# Side-chain swaps in a minibinder against dual specificity protein phosphatase 18

The target was dual specificity protein phosphatase 18.

Target sequence: MTSLTSAFPTQFQQPSVNGLSQITRSLYISSGAAANNKLLLSSKQITTVINVSVEVVNTFYENIQYMQVPVADAPISCLYDFFDPIADHIHSVEMKEGRTLLHCAAGVSHSAALCLAYLMKYHAMSQLDAHTWTKFCRPII

Starting binder: MMSKEEIEKEIEELQEKIIDLQEKIRKEDVSEKTKKKARELAKQFAELSDEEGVEEKEAKLKRLKELYKELQ

Co-folded model of the target and the binder:
Amino acid sequence: MTSLTSAFPTQFQQPSVNGLSQITRSLYISSGAAANNKLLLSSKQITTVINVSVEVVNTFYENIQYMQVPVADAPISCLYDFFDPIADHIHSVEMKEGRTLLHCAAGVSHSAALCLAYLMKYHAMSQLDAHTWTKFCRPII
Amino acid sequence: MMSKEEIEKEIEELQEKIIDLQEKIRKEDVSEKTKKKARELAKQFAELSDEEGVEEKEAKLKRLKELYKELQ
Repeated sequence: MTSLTSAFPTQFQQPSVNGLSQITRSLYISSGAAANNKLLLSSKQITTVINVSVEVVNTFYENIQYMQVPVADAPISCLYDFFDPIADHIHSVEMKEGRTLLHCAAGVSHSAALCLAYLMKYHAMSQLDAHTWTKFCRPII
Repeated sequence: MMSKEEIEKEIEELQEKIIDLQEKIRKEDVSEKTKKKARELAKQFAELSDEEGVEEKEAKLKRLKELYKELQ
């Protein structure tokens, strides 16, 4: 008789909906719900949270730096002024050996757009390549 | 011939390796030729499509693993 060690359900969950999607060594994107999961943030050693929403409330966990980009129900074009400052901030966190979680409410449009800006500026990706990579890492965008 | 589940597992494993490779290359003073090859690997890996059948994905994964090995 073979021993079974798994106690977990066999149903699959899409990790990108309920979890953190890793884009680079130092950058993750997610929904607001996942950003409120302290154990998940600790497991990925997140040191900075960038909240791209007005509706998701920051939890302000200890030893995590929080930044808010207060954009609600706005077209992505309203993010234009934030692309460079946010990309620079993600890069500065990486240079301090930290890890950034970038999220919005659903983790689909606004956080993805800022993620692309970072990849284009600091990873030398074209817009098409950054989008293709980000969508592969988080298919729901 | 691999199952769909085996292919998905190998994709997840290769994705982690490519992320680690990209970090290593950005931190090290490597040639532009090596940087270009690493970017090409990441681009081809990210172009794997859910519309492709298992056999097509398996063949592409084999080629991508060979490219990854060349960068080691």

All structures and binding changes here were computed, not measured.

## Charged residues on helix 1

Candidate 1 combined E5D, D20L and R26E, and predicted affinity fell steeply from the starting template. Binder D20 had formed a salt bridge with target R25, while R26 had bridged to target E94 and rested against H123. Position 5 had no steady contact. No reliable pose emerged, plausibly because the swaps removed both charge pairs and put an acid opposite E94.

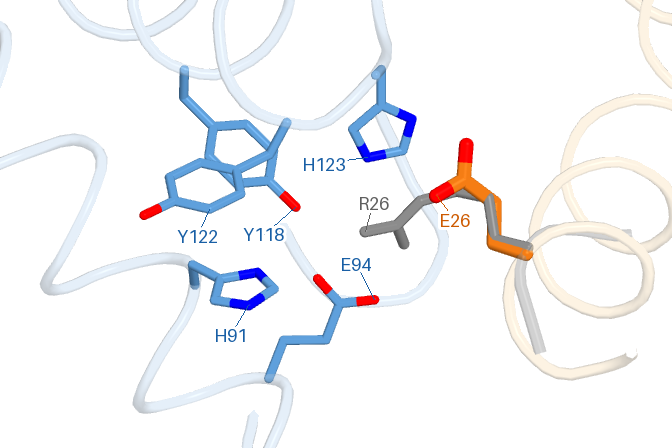
R26E overlaid on the earlier pose near target E94, Y122 and H123, with the old side chain gray, the new one orange and target residues blue. Only one of the repeated predictions is pictured each time, with dashes for its possible hydrogen bonds; the description keeps to bonds found in a majority of the models.

Candidate 2, with D20E, E23K and E47Q, was predicted to be strongly affinity-lowering. Binder D20 and E23 had both met target R25, and E47 on helix 2 had only grazed target T132. Lysine might have suited nearby target E94 while repelling R25, but without a dependable pose, no single swap could be blamed.

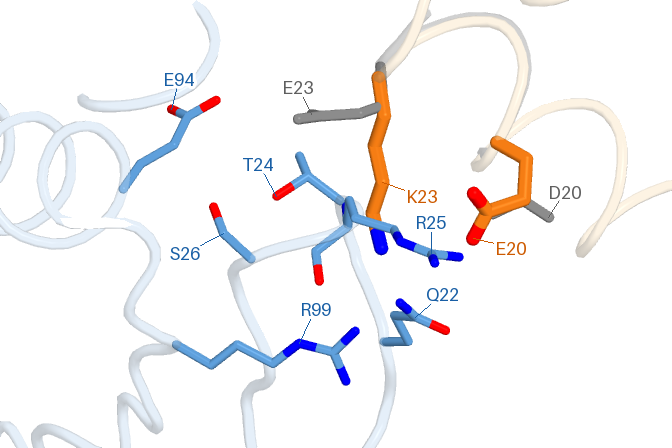
E23K and D20E overlaid on the earlier pose near target R25 and E94.

## Helix 2 and the region around target E94

Once F45L and E47R were made in candidate 3, the modelled interaction was strengthened, and this became the template. Binder F45 had lain against target W133 and F136, whereas leucine touched only F136. Binder I18 also lost W133, and position 47 still just brushed T132. The contacts did not explain the gain.

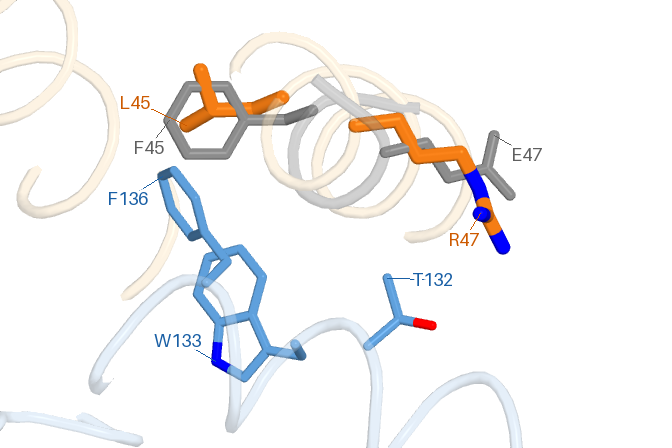
F45L and E47R beside target T132, W133 and F136.

In candidate 4, R26K reduced predicted binding. Lysine kept the salt bridge to target E94 and the packing on H123, but traded hydrogen bonds to H123 and the Y122 backbone for one to Y118. Arginine's broad guanidinium group probably served this cluster of partners better than a single amine.

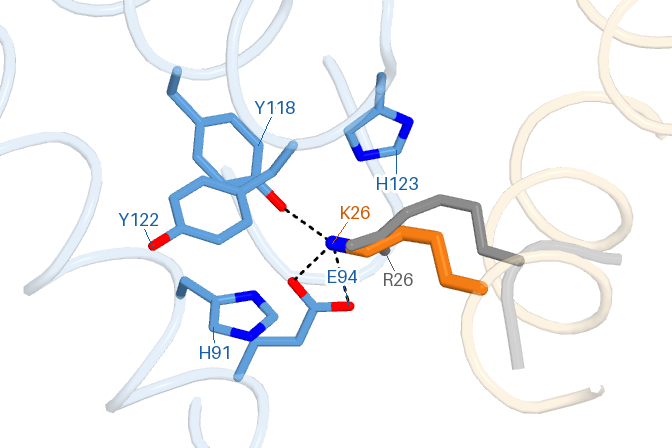
R26K among target E94, Y118, Y122 and H123.

For E23Q, candidate 5, the computed verdict was favorable, and the swap joined the template. Binder E23 had leaned on target R25 with its negative charge close to target E94. Glutamine kept the R25 contact and hydrogen-bonded to E94, suggesting that a neutral amide suited this spot better than an acid of the same length.

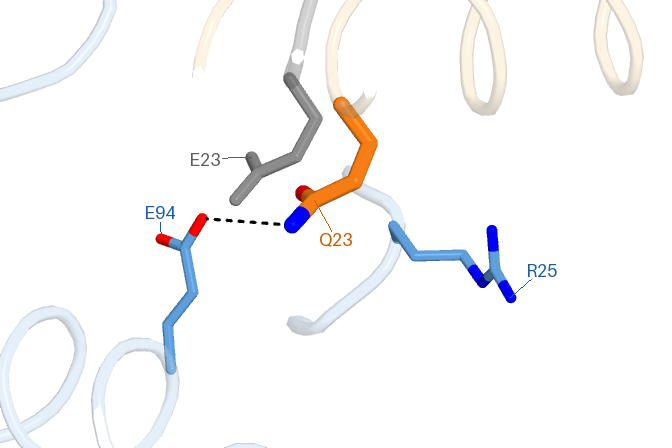
E23Q beside target R25 and E94.

## Around target W133 and F136

After I19Y in candidate 6, predicted binding was sharply reduced. Binder I19, on helix 1, had nestled among target Q22, T24, R25 and W133. Tyrosine gave no convincing pose, probably because its ring was too large for that space.

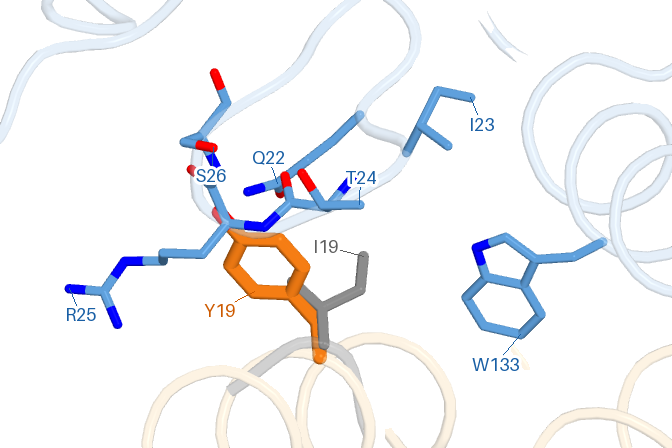
I19Y overlaid on the earlier pose near target Q22, T24, R25 and W133.

Candidate 7 made the reversal L45F, and computed affinity dropped far below the template's. Phenylalanine reached target W133 as well as F136, and binder I18 regained W133, so the added contacts were a poor guide. This single swap did suggest that leucine had contributed to candidate 3's gain.

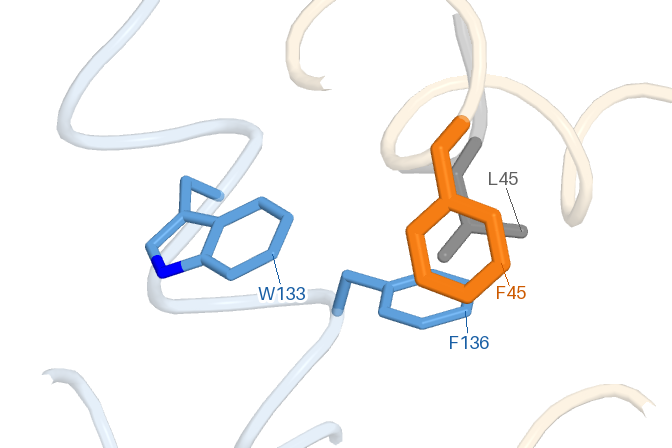
L45F against target W133 and F136.

Candidate 8 paired I19Y with R26K and was predicted to weaken binding greatly. It altered both the binder's packing beside target W133 and its hydrogen bonding near Y122, and no trustworthy pose was found. Each swap had already scored below its template alone.

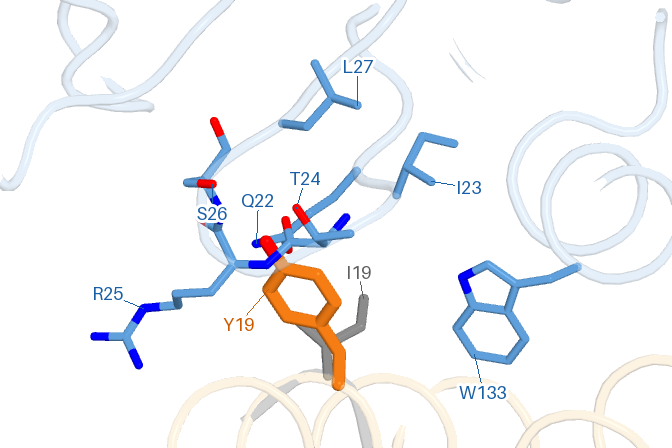
I19Y from candidate 8 overlaid on the earlier pose near target T24, R25 and W133.

With I19Y, R26K and A42I in candidate 9, the modelled interaction was badly undermined. Binder A42, on helix 2, had touched target W133, so two enlarged side chains now potentially competed for room around that ring. The complex again had no well-defined pose.

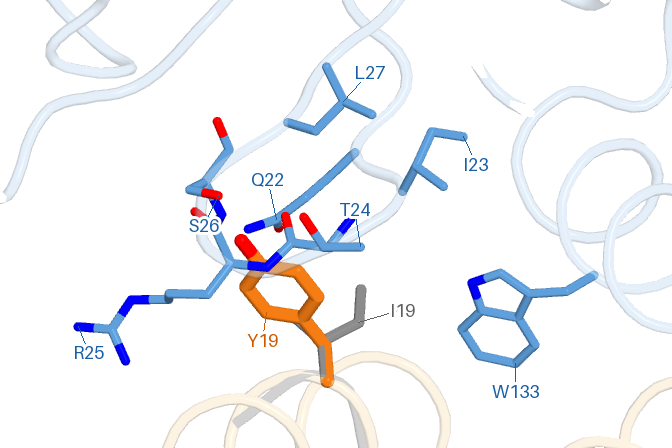
I19Y from candidate 9 overlaid on the earlier pose near target Q22, R25 and W133.

In candidate 10, I19Y, R26K and L45F cut predicted binding heavily. Aromatic rings replaced the binder's aliphatic contacts with target W133 and F136, and no credible pose remained. Three individually unfavorable swaps did not compensate for one another.

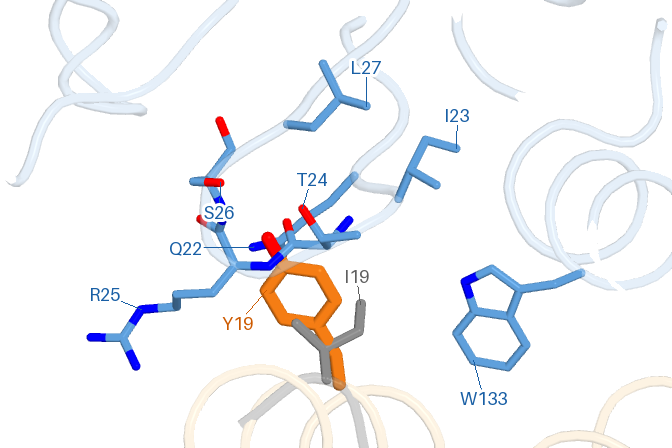
I19Y from candidate 10 overlaid on the earlier pose near target Q22, T24 and W133.

The predicted verdict on Q15M, candidate 11, was strongly unfavorable. Binder Q15, on helix 1, had rested on target F136, and methionine reached both F136 and W133. That extra packing could not account for the decline, though the position may have needed a polar tip.

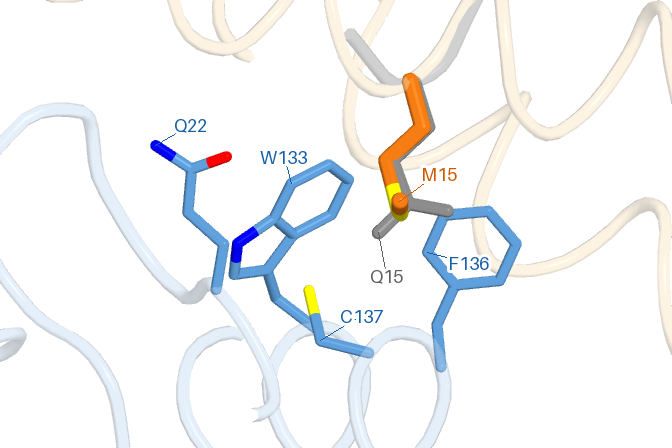
Q15M near target Q22, W133 and F136.

Following I19Y, A42I and L45F in candidate 12, computed binding was much poorer. The binder adopted a different pose. Its Y19 left target Q22, T24 and R25, hydrogen-bonded to the P9 backbone and packed against P9, Q11, F12, W133 and F136. Binder I42 touched W133 and F136, while F45 touched F136. The shift fitted the idea that the original arrangement could not hold this much bulk.

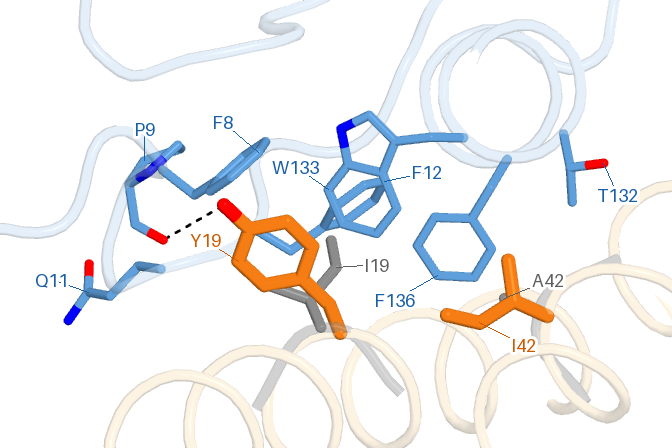
I19Y and A42I near target P9, F12, W133 and F136, with the old binder overlaid on the new pose.

## Position 26 and the aromatic patch

Candidate 13 carried R26K and A42I, and predicted affinity stayed about level with the template, which was retained. Binder K26 kept target E94 and H123 but lacked arginine's bond to the Y122 backbone. I42 stayed on target W133, which gained contacts from the binder's I18, Q22 and L45 while losing I19. Binder K27 lost its salt bridge to target E97. Since R26K alone had been unfavorable, A42I may have offset its cost.

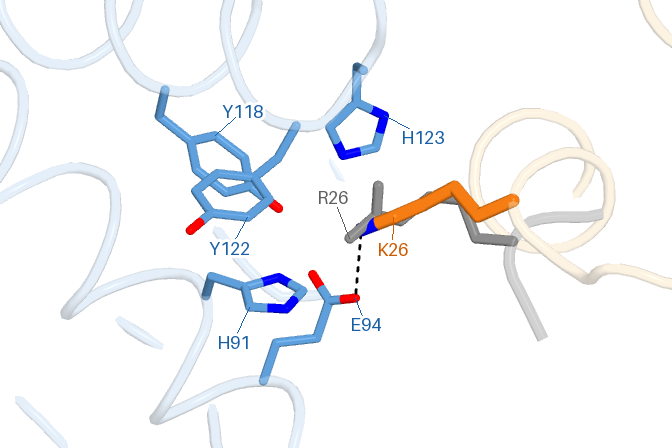
R26K from candidate 13 near target E94, Y122 and H123.

Candidate 14, with E5N, E8D and R26Y, was modelled as severely affinity-lowering and gave no reliable pose. Binder positions 5 and 8 had made no lasting target contact. The likeliest cause was therefore R26Y, which removed the positive charge paired with target E94, although it was not tested alone.

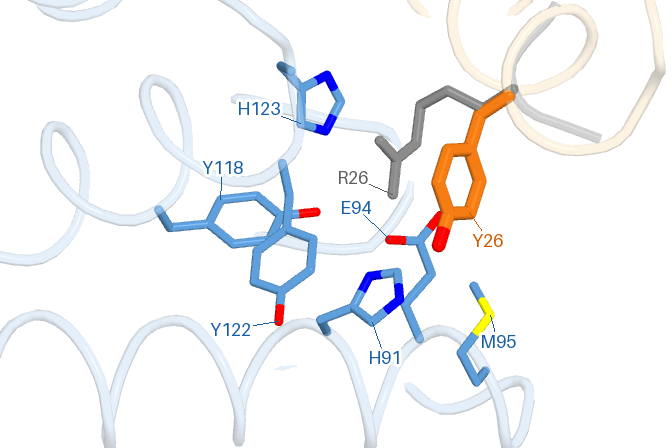
R26Y overlaid on the earlier pose near target E94, Y122 and H123.

Once I19Y and A42I were combined in candidate 15, the predicted interaction was far weaker. Both binder positions had contacted target W133, and the variant had no dependable pose. A42I had been tolerated in candidate 13, which pointed again to tyrosine at 19.

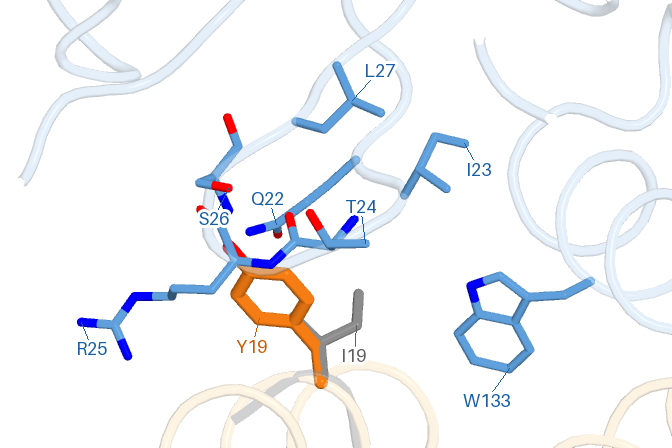
I19Y from candidate 15 overlaid on the earlier pose near target T24, R25 and W133.

## Polar side chains bordering the patch

In candidate 16, E5A, Q15R and R47E boosted predicted binding, and all three entered the template. Where binder Q15 had touched target F136, arginine lay across W133 and F136 and hydrogen-bonded to the backbone of target Q22. A5 made no steady contact, and position 47 went from packing on T132 to skimming it. Elsewhere, binder I18 picked up W133, S49 picked up F136, and R26 bonded to H91.

Arginine offered methionine's packing plus a hydrogen-bonding tip, which made Q15R an attractive explanation, but no candidate isolated it.

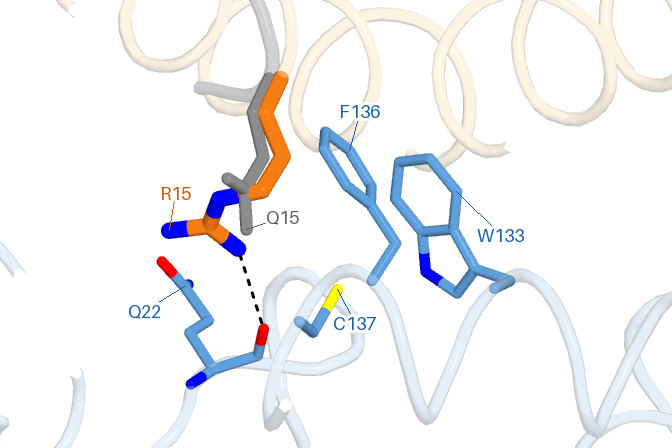
Q15R beside target Q22, W133 and F136.

For Q23D, candidate 17, the computed verdict was roughly neutral, and the template stayed. Aspartate kept the contact with target R25 but replaced the hydrogen bond to E94 with a nearby like charge. The binder also lost its I18–W133, R26–H91 and K27–E97 contacts. These losses did not explain the tie. Perhaps the shorter acid was easier to accommodate than glutamate, but charge alone evidently did not decide this position.

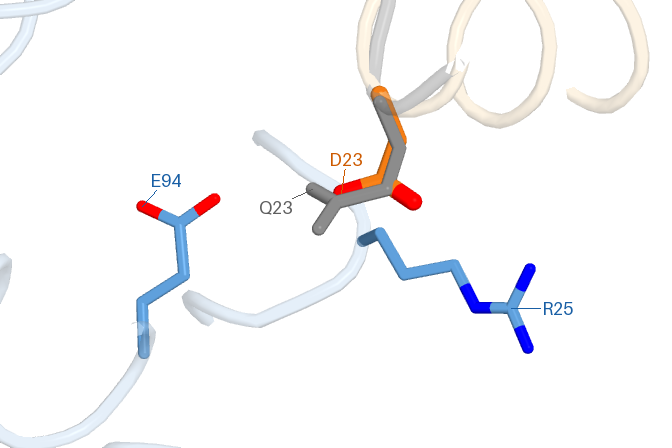
Q23D beside target R25 and E94.

## What the target favored

The best design was candidate 16, which had a confidently modelled interface and was predicted to bind far better than the start. It carried E5A, Q15R, E23Q and F45L, with position 47 back at glutamate.

Final binder: MMSKAEIEKEIEELREKIIDLQQKIRKEDVSEKTKKKARELAKQLAELSDEEGVEEKEAKLKRLKELYKELQ

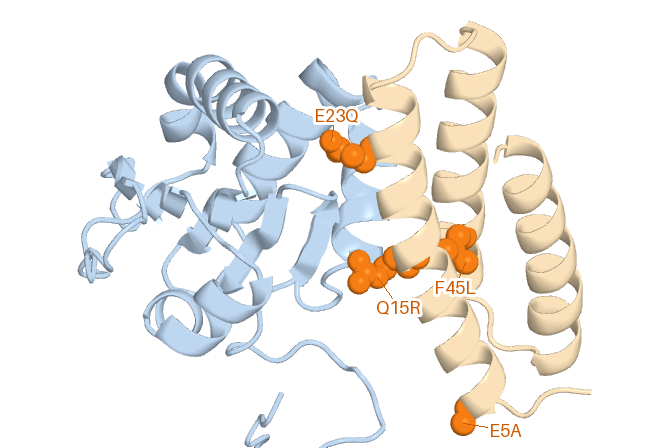
The final complex, with the target pale blue, the binder pale orange and side chains that differ from the start as orange spheres.

The predictions favored covering target W133 and F136 with small or aliphatic side chains: binder I11, I18, I19, A42, L45 and A46, with S49 alongside. Position 19 did best as isoleucine and position 45 as leucine, while 42 tolerated isoleucine in one combination. Position 15 suited a side chain that could pack and still end in a polar group.

Around that patch, the favored design used binder R26 to link target E94, H91, Y122 and H123, and Q23 to touch R25 and hydrogen-bond to E94, although aspartate did about as well there. Binder D20, K27 and K43 formed salt bridges with target R25, E97 and D129, respectively, but were never varied individually.

The predictions argued against tyrosine at 19, phenylalanine at 45, methionine at 15, glutamate at 23 and giving up arginine at 26. They also argued against adding bulk just to touch more of the aromatic patch, since extra contacts there repeatedly came with weaker computed binding.